A phenylalanine on a helix of a Zn-dependent hydroxyacylglutathione hydrolase from Paenibacillus sits among three side chains of an antibody Fv. Around it, the target presents a neighbouring tyrosine and a scattering of polar and charged groups.

The target, possibly a single domain of the enzyme, is: MTAREMHAQEVAMKAIDREELFILDVRNPSDFEEWKIEGRNFQLLNIPYFDLIDGVEEILDQIPSELEVLVVCAKEGSSIMVADMLAEQGRSVAYLKGGMKAGANILYR

The starting Fv is: VH: QVQLKQSGPGLVQPSQSLSITCTVSGFSLTDYIVHWVRQSPGKGLEWLGLIFPKGRTSYSPAFISRLSISEDNSKSQVFFKMNSLQADDTAIYFCARWFQEDFPGGLDYWGQGTSVTVSS VL: DIVMTQSQKFMSTTVGDRVSITCKASQNIGNYLAWYQQKPGQSPKLLIYSASSRHTGVPDRFTGSGSGTDFTLTISNMQSEDLADYFCQQSYQFSNITFGGGTKLEIK

In silico complex, binder last:
Amino acid sequence: MTAREMHAQEVAMKAIDREELFILDVRNPSDFEEWKIEGRNFQLLNIPYFDLIDGVEEILDQIPSELEVLVVCAKEGSSIMVADMLAEQGRSVAYLKGGMKAGANILYR
Amino acid sequence: QVQLKQSGPGLVQPSQSLSITCTVSGFSLTDYIVHWVRQSPGKGLEWLGLIFPKGRTSYSPAFISRLSISEDNSKSQVFFKMNSLQADDTAIYFCARWFQEDFPGGLDYWGQGTSVTVSS
Amino acid sequence: DIVMTQSQKFMSTTVGDRVSITCKASQNIGNYLAWYQQKPGQSPKLLIYSASSRHTGVPDRFTGSGSGTDFTLTISNMQSEDLADYFCQQSYQFSNITFGGGTKLEIK
């Protein structure tokens, strides 16, 4: 199963509608602390991509198998890489098109 | 104002050890991978190793037996040590930061280099 | 080891010309390719990452292309300040990065 593309508008609508979403943010710790995607029923986990270069097997128990997982990074490169690894492990996954940089106008409060 | 500033001796006698300190500013070692690369006329650019933000290291197979990389995040410093230097280890040694805003990246900021001569 | 070959060690050109510098990998490395510029007495400077993405502040005249094993750095409208050595670098093996031998660009 390949990761699907999710746009910032869809994420914003999910926040407005109070939908559940699991967000795996693979940016460095400082960028995550500065700002992050938020929603009333969103779950956030930050695991920098440099911890995942060799695979995702060791963190799978932190990733739900019943929810779609949205992987985000600054742009797209590392989020697509991690999303593909999770899809190979049987997770339902998406990546944020254009990353946090492209989505900031819609998602940043 | 990302900077990597290098220190260490420029002249080393054969069989001695080389130690270089790379002091970083404008970014945190908890956020970025730091690599070590050397450059010599005979061998060009050679990758030596890296250190991940949590302290895990990887070394080039050619250097793994005599190379040690470590760090002290509280001082913003990365430490490079190479043992048993010989004449063909004469080179300019660099620390460099791995660009991480996209993937795959590259080495976006480099130290000024430490010129090392191994004298006979 | 993945061998990165830059078959052209020296290239001569003139201001305003178009120059293409080639780099060949000994195996498929996808887009795990970066290009560096190094001027005399200076540290390398990142030009291109991910085979074709320009690093911040790099002029539009620098273009990276290719994937797999064959890669090209193209400089359009050559400027006198482009006199430098140019190196390719693979990161497909992240724990065994290798560089090309370099191409020295000279202006006549």

All structures and binding effects here are model predictions, and none is an experimental finding. Numbering runs sequentially along each chain, without an antibody scheme.

That phenylalanine is target Phe50, and its partners are VH Ile33, Phe52 and Pro53. Each mutant is built on and compared with the reference, the best design so far, which at first is the starting Fv.

## Mutant 1: VH 53 and 54

VH P53T/K54Y replaces a CDR-H2 proline resting on target Phe50 and a lysine forming a salt bridge with target Asp51. For this pair, predicted binding is much lower. No reliable complex emerges, but losing both a rigid ring and a charge pair plausibly unsettles the loop.

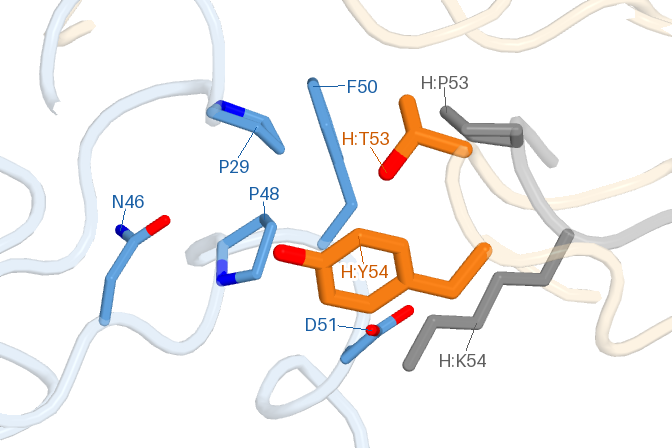
VH P53T/K54Y near target Phe50 and Asp51, with old side chains in gray, new ones in orange and target residues in blue. In every panel, a dashed line is a polar contact in that particular model; the description keeps to bonds found in a majority of the models.

## Mutant 2: VH 32 and 52

VH Y32E/F52Y changes a tyrosine that grazes target Asn28 and a phenylalanine lying against target Phe50. Introducing these mutations increases predicted affinity, making this the reference.

Both new side chains keep the old contacts. Elsewhere, target Lys75 gains a backbone-to-backbone hydrogen bond with VH Glu101 and a hydrogen bond from VL Tyr49. The Fv may be seated slightly differently, though local contacts do not show which mutation is responsible.

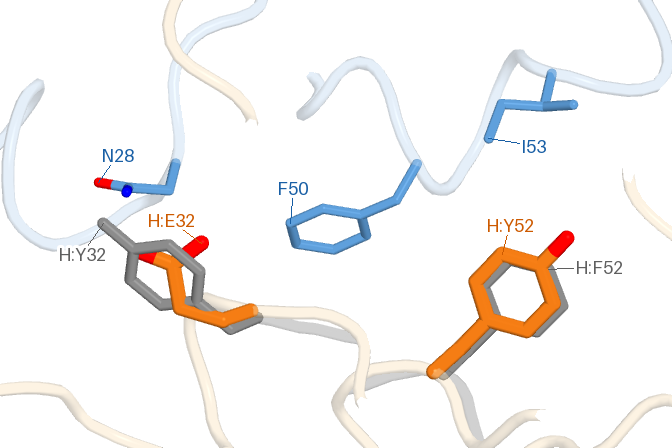
VH Y32E/F52Y beside target Asn28, Phe50 and Ile53.

## Mutant 3: VH 30 and 98

VH T30R/W98Y alters two marginal contacts: the threonine brushes target Pro29 and Phe50, and the tryptophan brushes target Tyr49. Following these mutations, modelled binding is enhanced, and both are carried forward.

VH Arg30 hydrogen-bonds to target Ser30 and forms a salt bridge with target Glu33, while VH Tyr98 remains peripheral. VH Arg56 also gains a hydrogen bond to the target Phe50 backbone. Arginine's reach and charge offer a likely explanation, although its effect is not isolated.

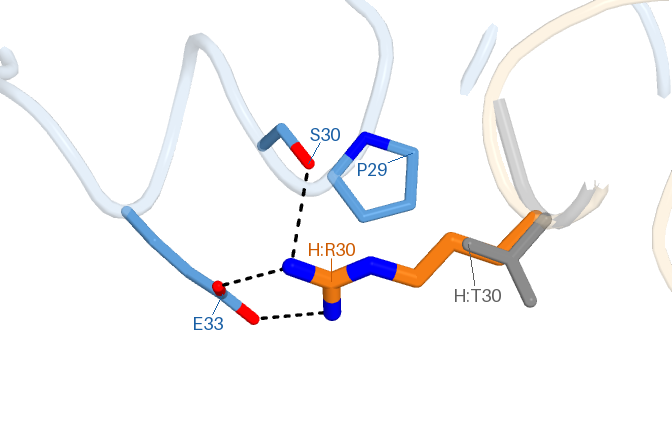
VH T30R with target Pro29, Ser30 and Glu33.

## Mutant 4: VH 31 and 56

In VH D31E/R56H, the original aspartate packs against target Asn28 and hydrogen-bonds to both the side chain and backbone of target Ser30. The arginine binds target Asp54 and the Phe50 backbone. With these mutations, predicted binding weakens sharply.

VH Glu31 preserves the aspartate's contacts, but VH His56, shorter and mostly neutral, finds no stable partner. VH Arg30 loses both its bonds, and VH Ile33 leaves target Phe50. The damage probably involves both CDR-H1 and CDR-H2.

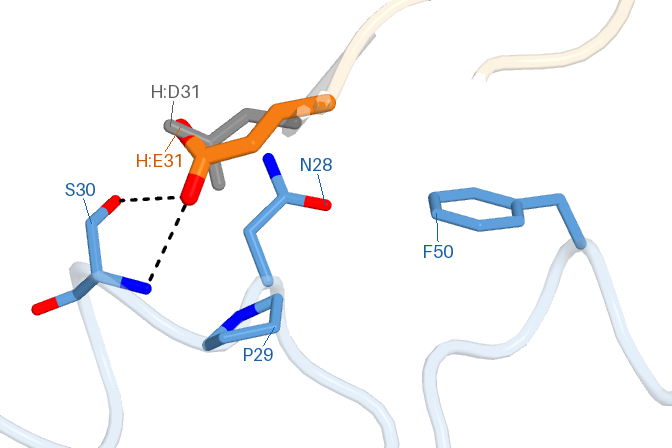
VH D31E among target Asn28, Pro29, Ser30 and Phe50.

## Mutant 5: VH 52 and 100

VH Y52K/Q100T replaces residues that pack against target Phe50 and Tyr49, respectively. Once the binder is modified this way, its computed affinity holds about steady, so the reference stays.

VH Thr100 still meets target Tyr49. VH Lys52 hydrogen-bonds to the target Phe50 backbone and pairs with target Asp54, which VH Arg56 releases. The new salt bridge seems merely to replace an existing one.

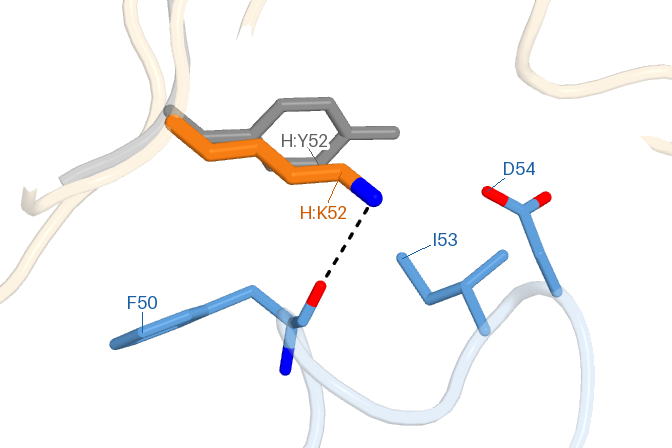
VH Y52K near target Phe50, Ile53 and Asp54.

## Mutant 6: VH 30 and 101

VH R30K/E101R changes the arginine bound to target Ser30 and Glu33, and reverses the charge of a glutamate paired with target Lys101. This mutant is predicted to bind less well than the reference.

VH Lys30 keeps the salt bridge but loses the hydrogen bond, while VH Arg101 switches to target Asp31. That new pairing apparently fails to repay what is given up.

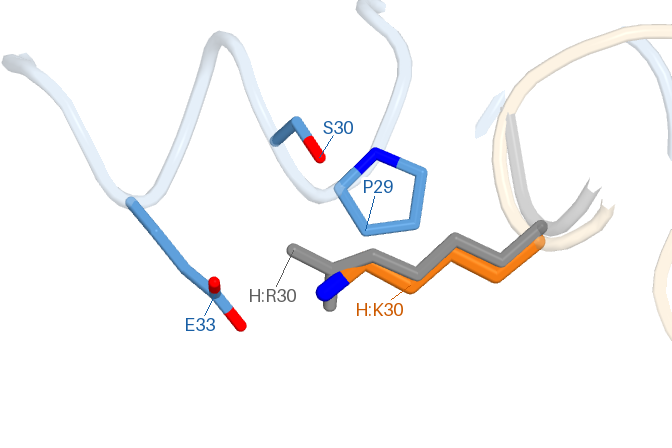
VH R30K beside target Pro29, Ser30 and Glu33.

## Mutant 7: VH 31 and VL 94

VH D31Q/VL F94W lengthens and neutralizes the residue bonded to target Ser30, and enlarges a CDR-L3 ring touching target Ile53. For this combination, expected binding is far lower. The model gives no trustworthy arrangement, so disturbed hydrogen bonds and crowding both remain conjectures.

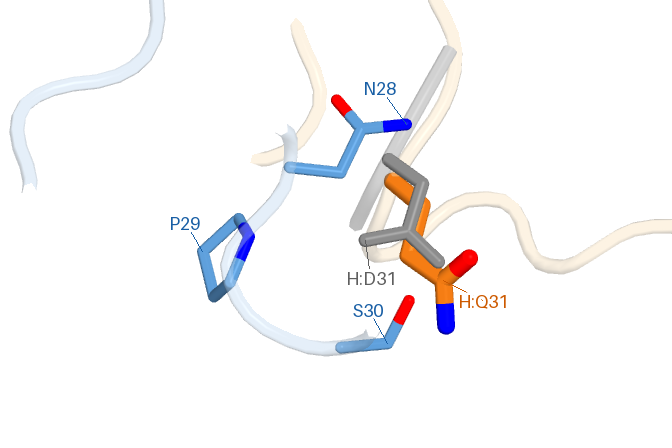
VH D31Q with target Asn28, Pro29 and Ser30.

## Mutant 8: VH 53 and 103

VH P53I/F103S replaces the proline on target Phe50 and a CDR-H3 phenylalanine nestled against target Tyr49, Gly77, Ser78 and Met81. Introducing the pair greatly decreases predicted affinity, and the Fv cannot be placed with confidence. Serine would probably leave the ring's space unfilled, and the proline's loss may also matter.

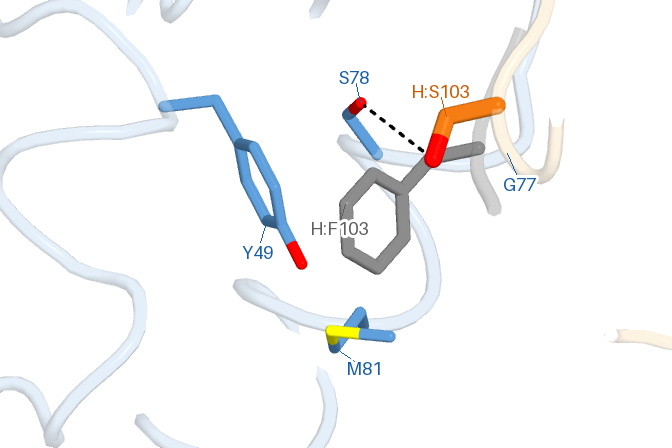
VH F103S among target Tyr49, Gly77, Ser78 and Met81.

## Mutant 9: VH 31 and 103

VH D31N/F103I exchanges the aspartate at target Ser30 for its amide, and the ring between target Tyr49 and Met81 for a branched side chain. Following these mutations, modelled binding is greatly reduced, with no dependable structure. Keeping shape at one position and hydrophobicity at the other appears insufficient: the charge, the flat ring or both may be needed.

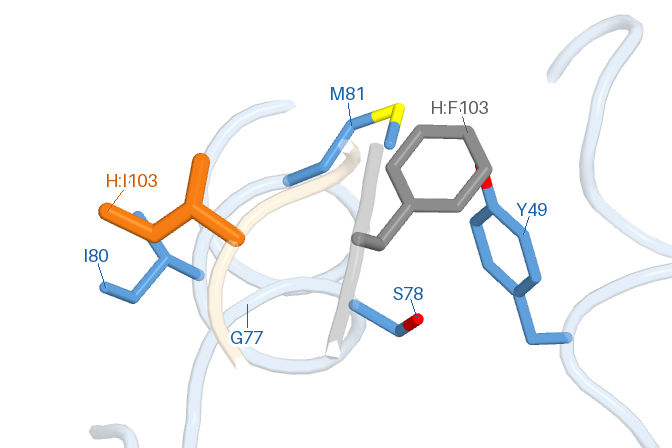
VH F103I near target Tyr49, Gly77, Ser78 and Met81.

## Mutant 10: VH 31 and 52

VH D31E/Y52F extends the acid bonded to target Ser30 and removes the hydroxyl from the ring on target Phe50. With this pair, predicted binding weakens.

VH Phe52 keeps its packing, and VH Glu31 keeps its hydrogen bonds while also touching target Pro29. However, VH Arg30 loses both its partners, and VH Asp102 loses a hydrogen bond to the target Gly77 backbone. Mutant 4 shares D31E and the Arg30 losses, suggesting that the longer acid displaces its neighbour.

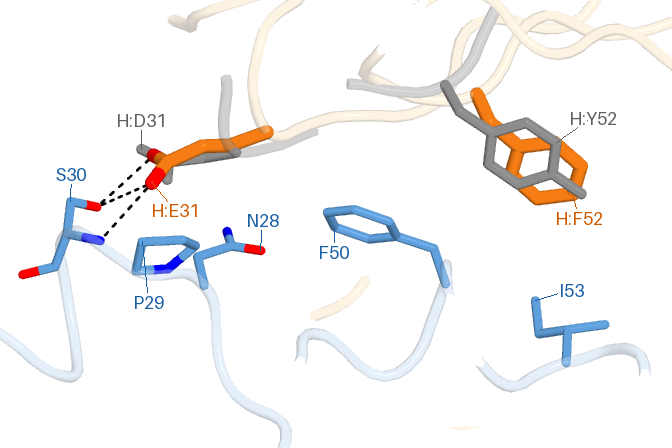
VH D31E/Y52F with target Asn28, Pro29, Ser30 and Phe50.

## Mutant 11: VH 31 and 101

VH D31E/E101L lengthens the aspartate at target Ser30 and puts leucine in place of the glutamate paired with target Lys101. When the binder is modified this way, its computed affinity falls steeply, and its placement is uncertain. Leucine cannot form a salt bridge, which may compound a disturbance in CDR-H1.

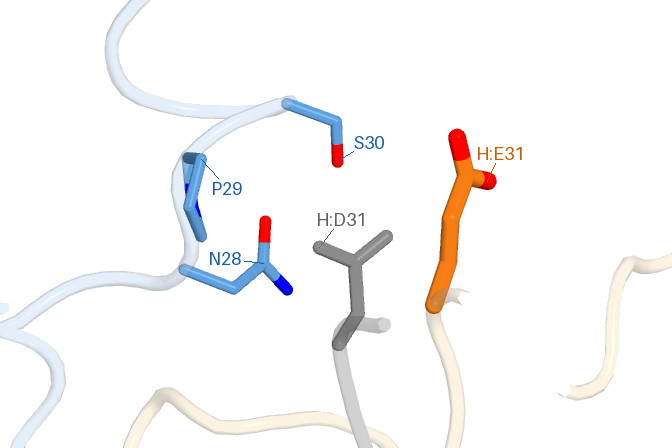
VH D31E beside target Asn28, Pro29 and Ser30.

## Mutant 12: VH 32 and 100

VH E32Y/Q100D restores the tyrosine where glutamate skims target Asn28, and replaces the glutamine lying against target Tyr49. This mutant is predicted to bind better than the reference and takes its place.

VH Tyr32 remains marginal, while VH Asp100 hydrogen-bonds to target Asn28, despite the like charge of nearby target Asp31. VH Asp31 adds packing against target Ser30 and VH Phe103 reaches target Ile53, although VH Arg56 loses its backbone hydrogen bond. The new bond and closer fit may outweigh these costs.

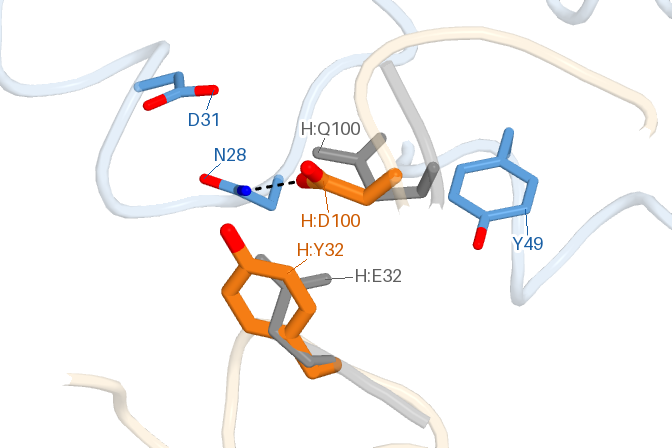
VH E32Y/Q100D near target Asn28, Asp31 and Tyr49.

## Mutant 13: VH 30 and 100

VH R30T/D100Q reverts the arginine bound to target Ser30 and Glu33 and the aspartate bound to target Asn28. For this double reversion, predicted binding is lower.

VH Thr30 only grazes target Pro29 and Phe50, and VH Gln100 rests against target Asn28 and Tyr49 without the hydrogen bond. This supports the value of the lost polar contacts, without separating their contributions.

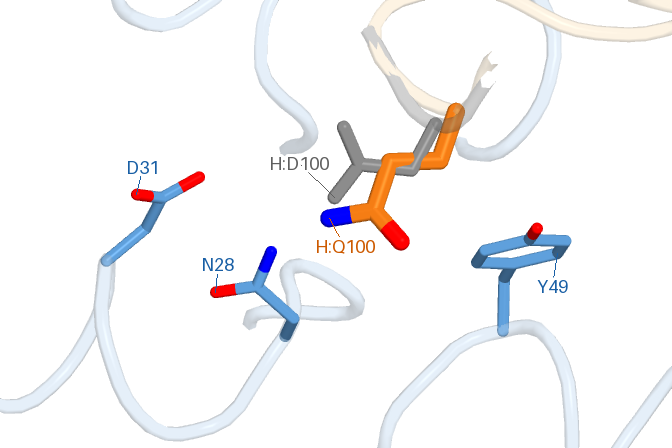
VH D100Q with target Asn28, Asp31 and Tyr49.

## Mutant 14: VH 31 and 98

VH D31L/Y98Q replaces the aspartate fitted against target Asn28 and Ser30 and the tyrosine at the edge of target Tyr49. Introducing these mutations markedly decreases predicted affinity, leaving no credible complex. Leucine's side chain cannot hydrogen-bond to the serine, a plausible cause, though the lost ring could also support CDR-H3.

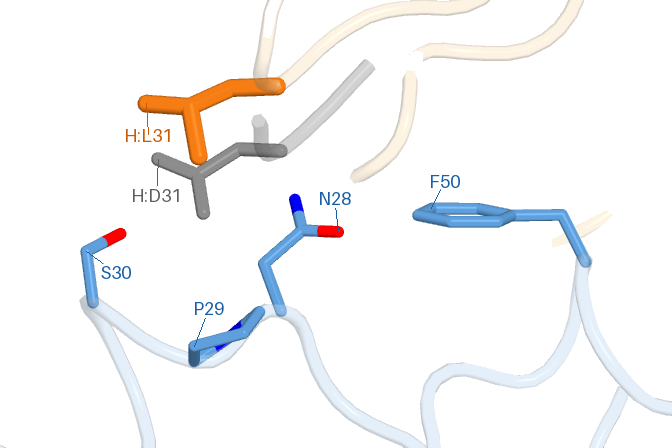
VH D31L among target Asn28, Pro29, Ser30 and Phe50.

## Mutant 15: VH 31 and 100

VH D31Q/D100S neutralizes the aspartates that hydrogen-bond to target Ser30 and Asn28, respectively. Following these mutations, modelled binding is strongly reduced.

VH Ser100 keeps the bond to target Asn28 and touches target Tyr49, and VH Lys54 adds packing against target Asp51. Yet VH Gln31 retains only its packing on target Asn28, VH Arg30 loses both bonds, and VH Glu101 loses its backbone bond to target Lys75. Disruption around target Ser30 is the likeliest explanation.

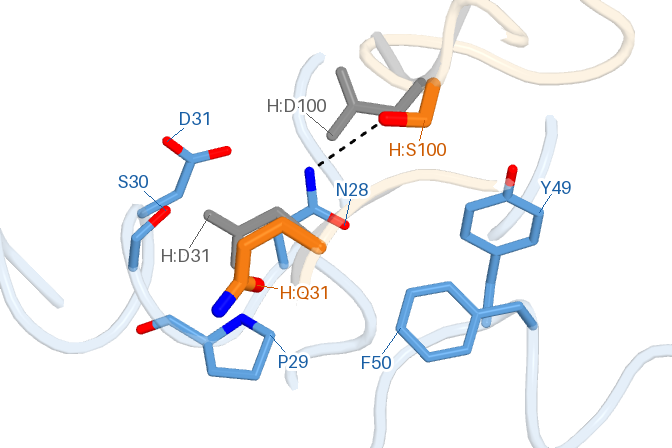
VH D31Q/D100S near target Asn28, Ser30, Asp31 and Tyr49.

## What the target asks of a binder

The best design is mutant 12, which differs from the start by VH T30R/F52Y/W98Y/Q100D. Its interface is modelled with confidence, and its predicted binding is far better than that of the starting Fv.

Its sequence is: VH: QVQLKQSGPGLVQPSQSLSITCTVSGFSLRDYIVHWVRQSPGKGLEWLGLIYPKGRTSYSPAFISRLSISEDNSKSQVFFKMNSLQADDTAIYFCARYFDEDFPGGLDYWGQGTSVTVSS VL: DIVMTQSQKFMSTTVGDRVSITCKASQNIGNYLAWYQQKPGQSPKLLIYSASSRHTGVPDRFTGSGSGTDFTLTISNMQSEDLADYFCQQSYQFSNITFGGGTKLEIK

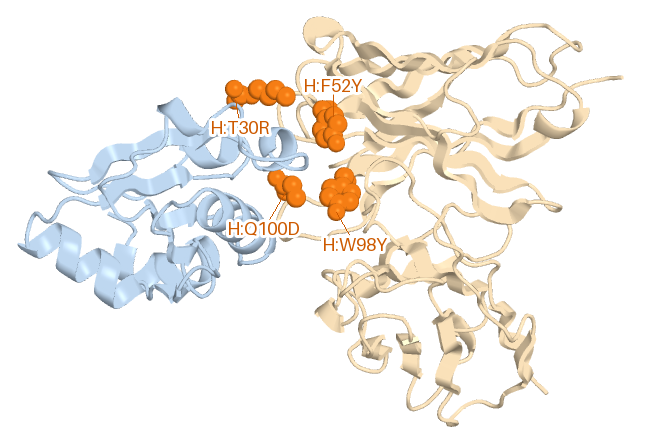
The final complex, with the target in pale blue, the Fv in pale orange and side chains that differ from the start as orange spheres.

The predictions favor a nonpolar core: VH Ile33, Tyr52 and Pro53 around target Phe50, VL Phe94 on target Ile53, and an aromatic ring at VH 103 against target Tyr49, Gly77, Ser78 and Met81. VH 52 has some latitude, since a lysine-containing mutant holds level.

Around this core, they favor complementary charges: VH Arg30 for target Glu33, VH Lys54 and Arg56 for target Asp51 and Asp54, and VH Glu101 for target Lys101. Short hydrogen-bonding side chains suit the rest, with VH Asp31 at target Ser30, VH Asp100 at target Asn28 and VH Asp102 at the target Gly77 backbone.

Above all, the predictions argue against replacing VH Asp31, since every mutant carrying glutamate, asparagine, glutamine or leucine there fares worse. They also discourage replacing VH Pro53, shrinking VH Phe103 or giving up established salt bridges. Because all mutations come in pairs, these preferences are inferences from patterns across the mutants.